# Changes to an antibody Fv against a PqqD family protein

The target was a PqqD family protein from Ignavibacteria bacterium: MKLQKNLALSESGFAFHSSTGDTFLLNDTGNFILHLIQSGNNEAEILNSVIEEFDVEKNIAEKDLIDFISRIKNFNLIEAE

The starting Fv, with its heavy and light chains each numbered sequentially, was: VH: EVQLVESGGGLVQPGGSLRLSCAASGFTFLLHKMSWVRQAPGKGPEWVANIKAMTGTTHYVDSVKGRFTISRDNAKNSLYLQMNSLRAEDTAVYYCARNEHPSNYFAYWGQGTLVTVSS VL: DIQMTQSPSSLSASVGDRVTVTCRASEFISDYLNWYQQKPGKAPKVLIYAADKLQSGVPSRFSGSGSGTDFTLTISSLQPEDFATYYCQQYYSYPWTFGQGTKLEIK

All structures and binding effects described here were predicted by computation, and none was measured.

Step 1. Heavy Thr28 grazed target His35 and Ser39, and heavy Leu30 rested against target Glu11 and His35. The changes were heavy T28G and L30R, and the predicted effect was a looser hold on the target. Arg30 formed a salt bridge with target Asp28, but the binder shifted and heavy Leu31 lost target Leu36. The new ion pair apparently did not repay the lost packing, and the starting design remained the current lead.

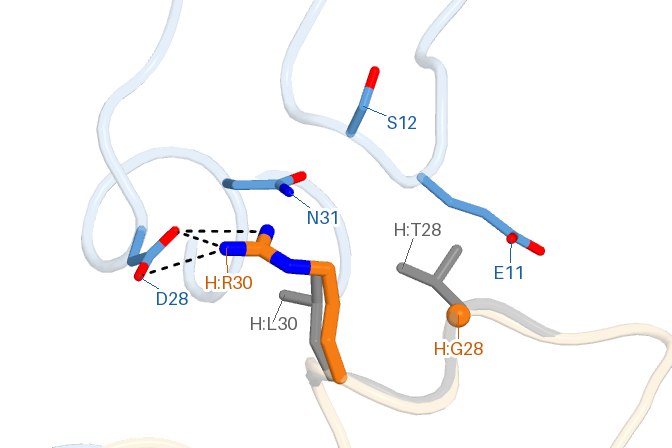
Heavy L30R and T28G, with the old binder laid onto the new pose, old side chains gray, new ones orange, and target Glu11, Ser12, Asp28 and Asn31 blue. In every panel, a dashed line is a polar contact in that particular model; the text counts only contacts that most of the models share.

Step 2. Heavy L30F enlarged the leucine beside target Glu11 and His35, while heavy T55A trimmed a threonine that hydrogen-bonded to target Glu53 and touched it and Phe54. Once both were made, the predicted interaction was about as strong as in the current lead, which stayed. Phe30 kept the leucine's partners, whereas Ala55 kept only a backbone bond to Glu53. Either both changes mattered little or they offset each other.

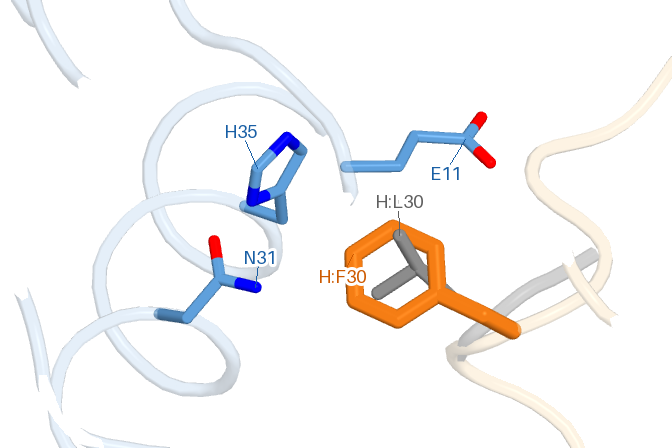
Heavy L30F beside target Glu11, Asn31 and His35.

Step 3. Heavy T28S, L31Y and T55L replaced the peripheral Thr28, the leucine lying on target Phe32, His35 and Leu36, and the threonine bonded to target Glu53. This variant was predicted to bind worse. It could not be placed reliably on the target, so no contacts explained the loss.

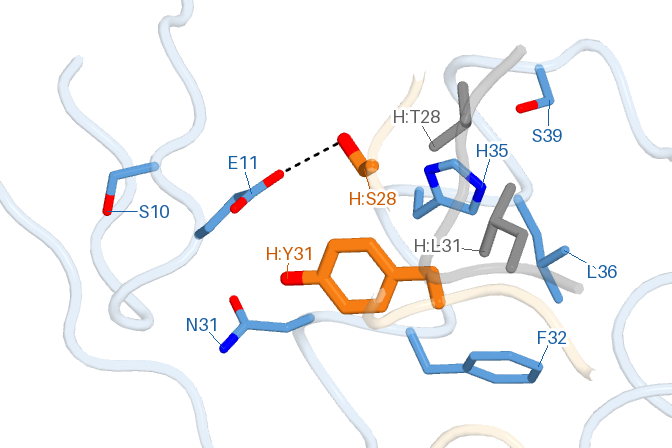
Heavy L31Y and T28S near target Phe32, His35, Leu36 and Ser39.

Step 4. Heavy Ala53 hydrogen-bonded through its backbone to target Glu53, while heavy Thr28 only brushed the target. The changes were heavy T28N and A53V, and the computed hold was far looser. No dependable pose emerged. A branched valine may have crowded the backbone bond, though its effect could not be separated from that of Asn28.

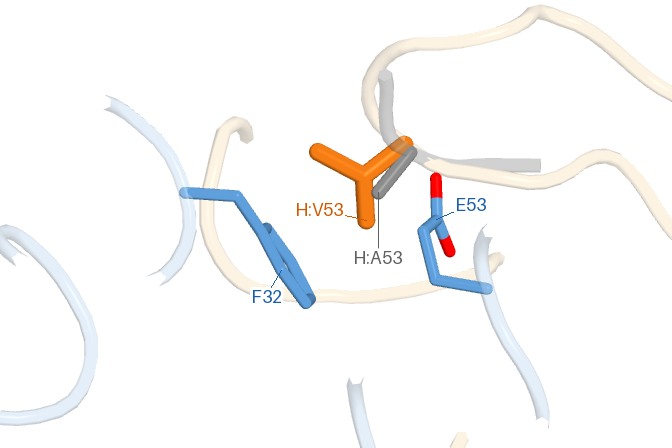
Heavy A53V with target Phe32 and Glu53.

Step 5. Heavy H101R replaced a histidine that touched target Asn48 and hydrogen-bonded to Glu52, and heavy S103T altered a residue without a steady partner. Once these were made, the predicted interaction was strengthened, and both entered the current lead. Arg101 lay against target Ser49 and Glu52 and formed salt bridges with Glu52 and Glu53, while Thr103 remained unengaged. A long, positive side chain plausibly suited this acidic patch, although neither change was tested alone.

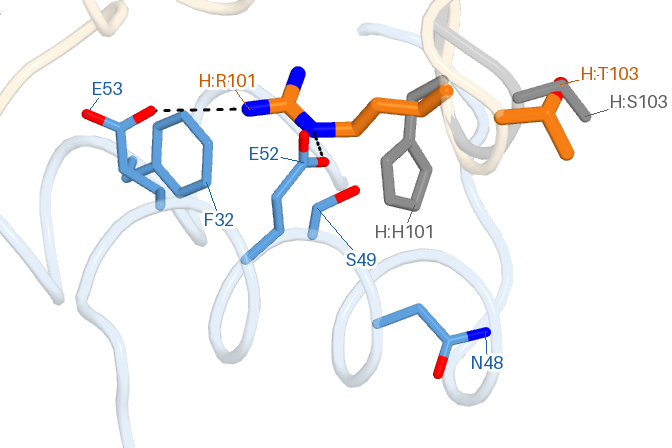
Heavy H101R and S103T with target Asn48, Ser49, Glu52 and Glu53.

Step 6. Heavy L31Y and M54I altered the leucine on target Phe32, His35 and Leu36, and a methionine spanning target Asp28, Asn31, Phe32, Glu53 and Phe54. The variant was expected to bind far worse. Tyr31 traded Leu36 for Asn31, Ile54 lost Asp28 and Asn31, and heavy Leu30 came away from His35. Disturbed packing along the target helix was a likely cause.

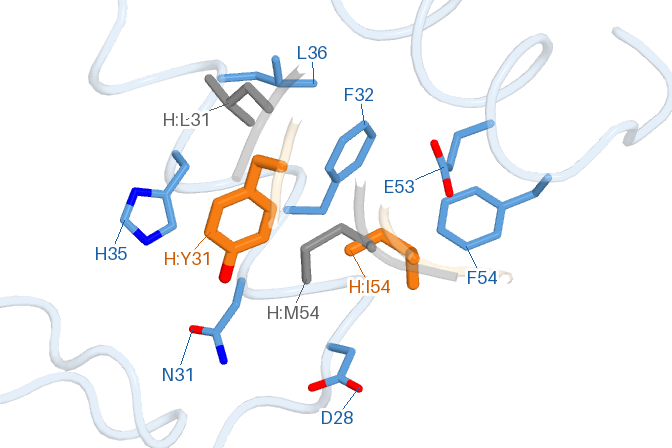
Heavy M54I and L31Y among target Asp28, Phe32, His35, Leu36 and Phe54.

Step 7. Heavy Leu31 covered the patch around target Leu36, and heavy Arg101 paired with target Glu52 and Glu53. The changes were heavy L31Y and R101T, and the modelled hold was much looser. Tyr31 again missed Leu36, and Thr101 scarcely reached target Ser49 and Glu52. Hydrophobic packing and charge pairing probably suffered together.

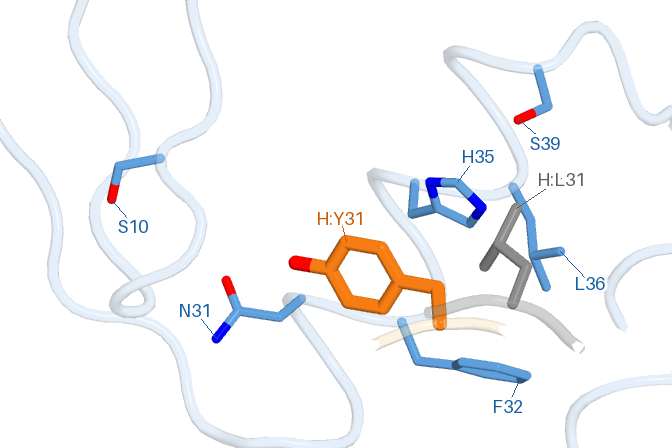
Heavy L31Y against target Asn31, Phe32, His35 and Leu36.

Step 8. Heavy L30V and L31I reshaped the leucines around target His35. Heavy K52G removed a lysine that bonded to the backbone of target Glu52 and Glu53 and paired with Asp55. The variant was predicted to bind worse. Val30 and Ile31 kept the leucines' partners, but Gly52 made almost no contact, and heavy Met54 lost its packing against target Glu53 and Phe54. The missing lysine was therefore the likeliest cause.

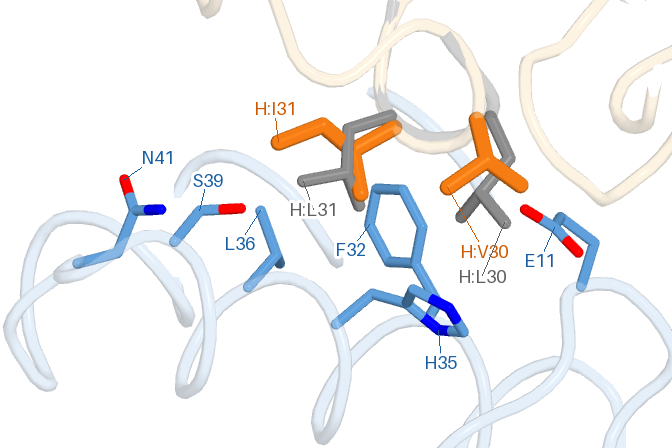
Heavy L31I and L30V with target Glu11, Phe32, His35 and Leu36.

Step 9. Heavy K33R, T58K and P102V replaced a lysine paired with target Glu52 and two residues lacking steady contacts. With these made, the computed interaction was strengthened, and all three joined the current lead. Arg33 kept the salt bridge, Lys58 stayed unengaged, and Val102 touched target Asn48 and bonded through its backbone to Glu52. Heavy Arg101 gave up packing against target Ser49 but reached Leu36 and Asn41. Proline has no backbone NH, so replacing it may have supplied a useful hydrogen-bond donor, though that change was not isolated.

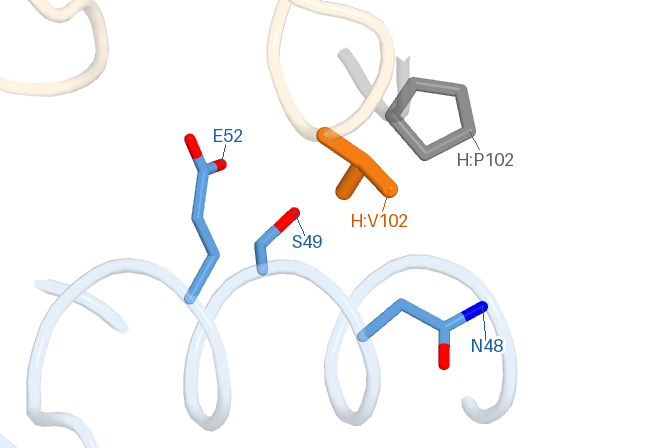
Heavy P102V beside target Asn48, Ser49 and Glu52.

Step 10. Heavy Leu30 touched target Glu11 and His35, heavy Ala53 bonded to target Glu53, and heavy Met54 reached target Phe32 and Phe54. The changes were heavy L30K, A53K and M54V, and the predicted hold was far looser. The pose was too uncertain to interpret, though a long lysine at position 53 and a shortened residue 54 could both have fitted poorly.

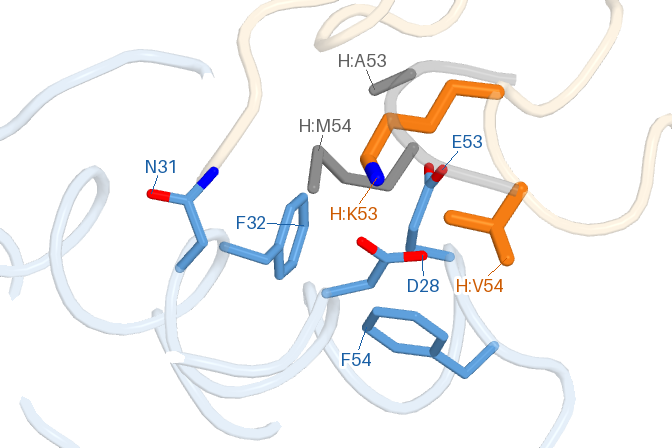
Heavy M54V and A53K near target Asp28, Phe32, Glu53 and Phe54.

Step 11. Heavy L30F and M54I revisited the leucine on target Glu11 and His35 and the methionine stretching from target Asp28 to Phe54. Once they were made, the modelled interaction was roughly preserved, and the current lead stood. Phe30 kept both partners, and Ile54 lost only target Asn31. Isoleucine thus seemed tolerable, which pointed toward Tyr31 as the larger problem in step 6.

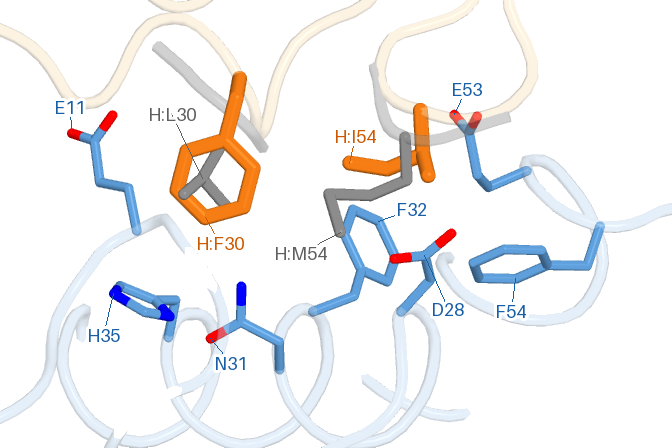
Heavy M54I and L30F with target Glu11, Asp28, Phe32, His35 and Phe54.

Step 12. Heavy L31G and K52D removed the leucine on target Phe32 and the lysine paired with target Asp55. Heavy R101I replaced an arginine whose partners were now target Leu36, Asn41 and Ser49. The variant was predicted to bind far worse, and its placement was unreliable. Stripping away hydrophobic surface and setting an aspartate against an acidic patch were both plausible penalties.

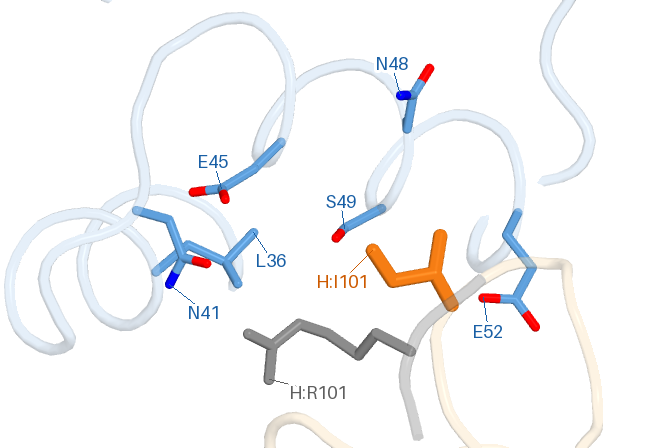
Heavy R101I, laid onto the earlier design's pose, near target Leu36, Asn41, Ser49 and Glu52.

Step 13. Heavy Thr55 bonded to target Glu53, heavy Val102 leaned on target Asn48, and heavy Asn104 hydrogen-bonded to target Glu52. The changes were heavy T55N, V102N and N104I, and the expected hold was much looser. Asn55 kept backbone bonding to Glu53 but no longer packed against it, Asn102 traded Asn48 for a bond to target Ser49, and Ile104 only skimmed Glu52. The new bonds apparently could not replace what was lost around the two glutamates.

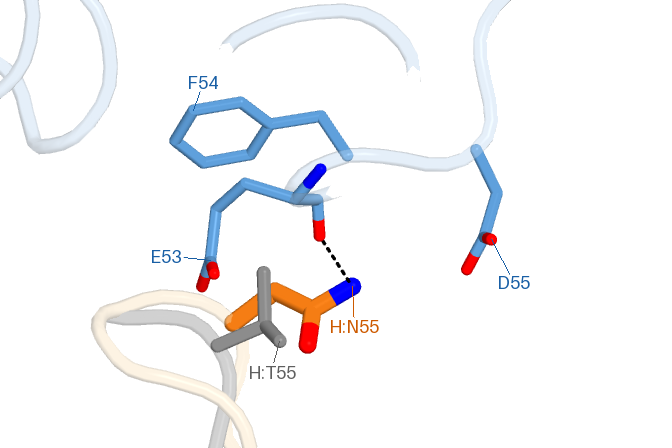
Heavy T55N beside target Glu53, Phe54 and Asp55.

Step 14. Heavy T28S and N104D altered a threonine now resting on target His35 and the asparagine bonded to target Glu52. Once they were made, the predicted interaction was undermined. Ser28 merely brushed target Ser39, and Asp104 put a negative charge close to Glu52. Aspartate resembles asparagine in shape but lacks its donor group, so repulsion probably replaced attraction, perhaps compounded by the lost His35 contact.

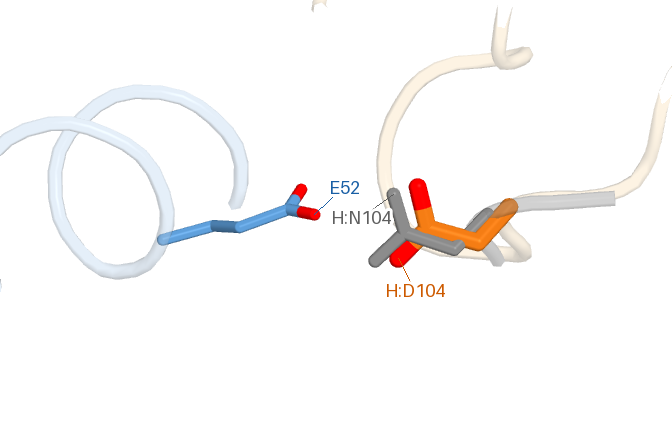
Heavy N104D next to target Glu52.

Step 15. Heavy L30A, L31Y and R101M replaced both leucines around target His35 and the arginine bonded to target Asn41 and Ser49. This variant was computed to bind far worse. Ala30 had no steady contact, Tyr31 again missed target Leu36, and Met101 settled against target Phe32, His35 and Leu36. The binder shifted, and the salt bridge of heavy Arg33 moved from target Glu52 to Glu53. Methionine's added packing seemingly could not make up for the disruption.

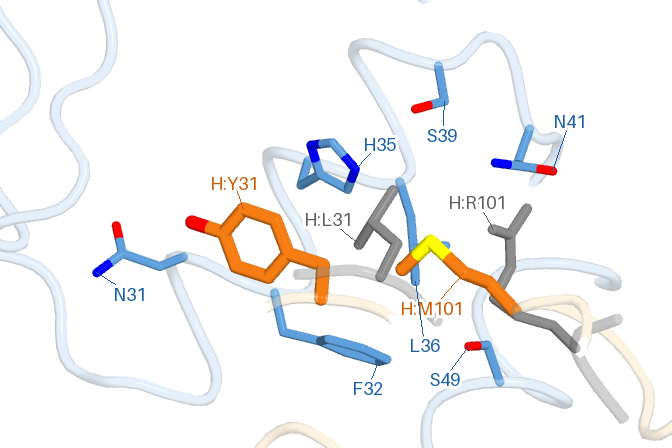
Heavy R101M and L31Y with target Phe32, His35, Leu36, Asn41 and Ser49.

Step 16. Heavy Leu30 lay against target Glu11 and His35, and heavy Ala53 made its backbone bond to target Glu53. The changes were heavy L30F and A53G, and the predicted hold was tighter, so both entered the current lead. Phe30 added target Phe32, Gly53 kept its bond, and heavy Thr55 gained one to the Glu53 backbone, while heavy Met54 lost target Asn31. Since L30F had appeared in two neutral variants, glycine may have let the loop settle, alone or together with the aromatic ring.

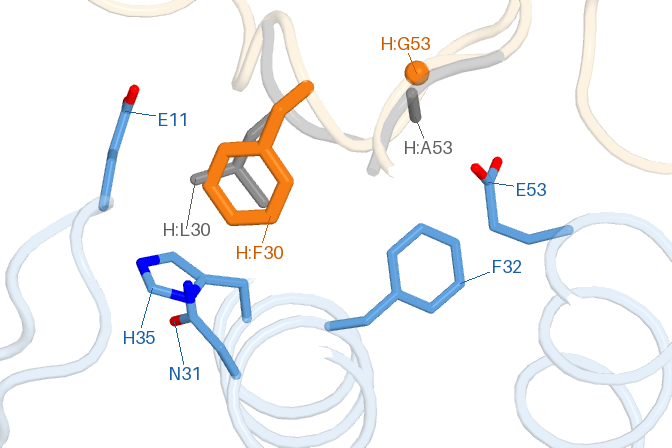
Heavy L30F and A53G with target Glu11, Phe32, His35 and Glu53.

Step 17. Heavy F30S and L31R replaced the pair covering target Glu11, Phe32, His35 and Leu36. With both made, the modelled interaction was severely undermined. No trustworthy pose was found, but a small polar residue and a charged one would be poor partners for this largely hydrophobic patch.

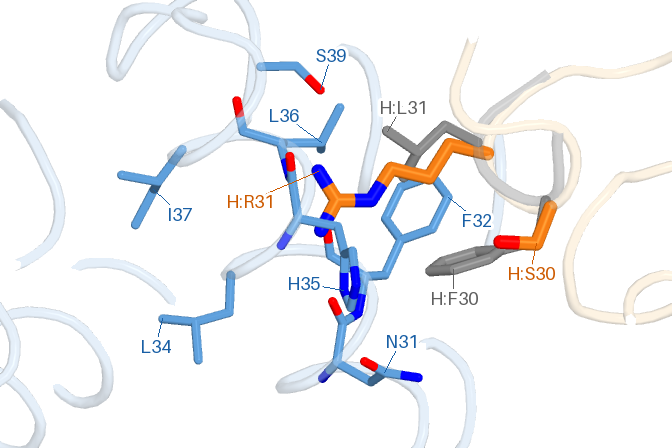
Heavy L31R and F30S, laid onto the earlier design's pose, near target Phe32, His35 and Leu36.

Step 18. Heavy F30L restored leucine where the ring touched target Glu11, Phe32 and His35, and heavy G53N enlarged the glycine bonded to target Glu53. The variant was predicted to bind far worse and could not be placed with confidence. Leucine had served in earlier leads, so suspicion fell on Asn53, in keeping with the variants carrying valine or lysine there.

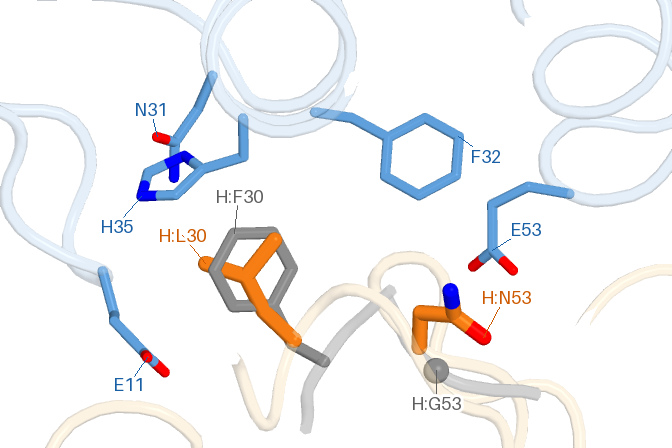
Heavy F30L and G53N near target Glu11, Phe32, His35 and Glu53.

The best design was the lead from step 16, carrying heavy L30F, K33R, A53G, T58K, H101R, P102V and S103T with an unchanged light chain. It had a confidently modelled interface and was predicted to bind far better than the start. Its sequence was: VH: EVQLVESGGGLVQPGGSLRLSCAASGFTFFLHRMSWVRQAPGKGPEWVANIKGMTGTKHYVDSVKGRFTISRDNAKNSLYLQMNSLRAEDTAVYYCARNERVTNYFAYWGQGTLVTVSS VL: DIQMTQSPSSLSASVGDRVTVTCRASEFISDYLNWYQQKPGKAPKVLIYAADKLQSGVPSRFSGSGSGTDFTLTISSLQPEDFATYYCQQYYSYPWTFGQGTKLEIK

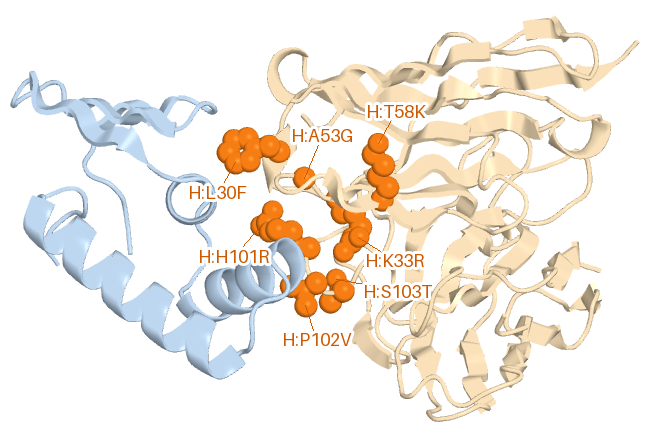
The whole final complex, with the target pale blue, the binder pale orange and side chains that differ from the start as orange spheres.

The predictions favored a heavy chain that covered two neighboring target surfaces. On the helical patch of target Phe32, His35 and Leu36, they favored hydrophobic side chains: phenylalanine or leucine at heavy 30 and leucine at heavy 31. Methionine at heavy 54, with isoleucine apparently tolerated, linked that patch to target Phe54.

On the acidic stretch of target Glu52, Glu53 and Asp55, they favored positive charges and hydrogen-bond donors: heavy Arg33, Lys52, Thr55 and Asn104, with backbone bonds from a small residue at heavy 53 and valine at heavy 102. Heavy Arg101 arrived as a partner for the glutamates but ended against target Leu36 and Asn41, so its reach and polar tip may have mattered as well as its charge.

Because changes always came in groups, each preference remained an inference. Within that limit, the predictions argued against tyrosine, glycine or arginine at heavy 31, anything larger than alanine at heavy 53, giving up heavy Lys52 or Arg101, and placing a negative charge opposite the target's acidic stretch.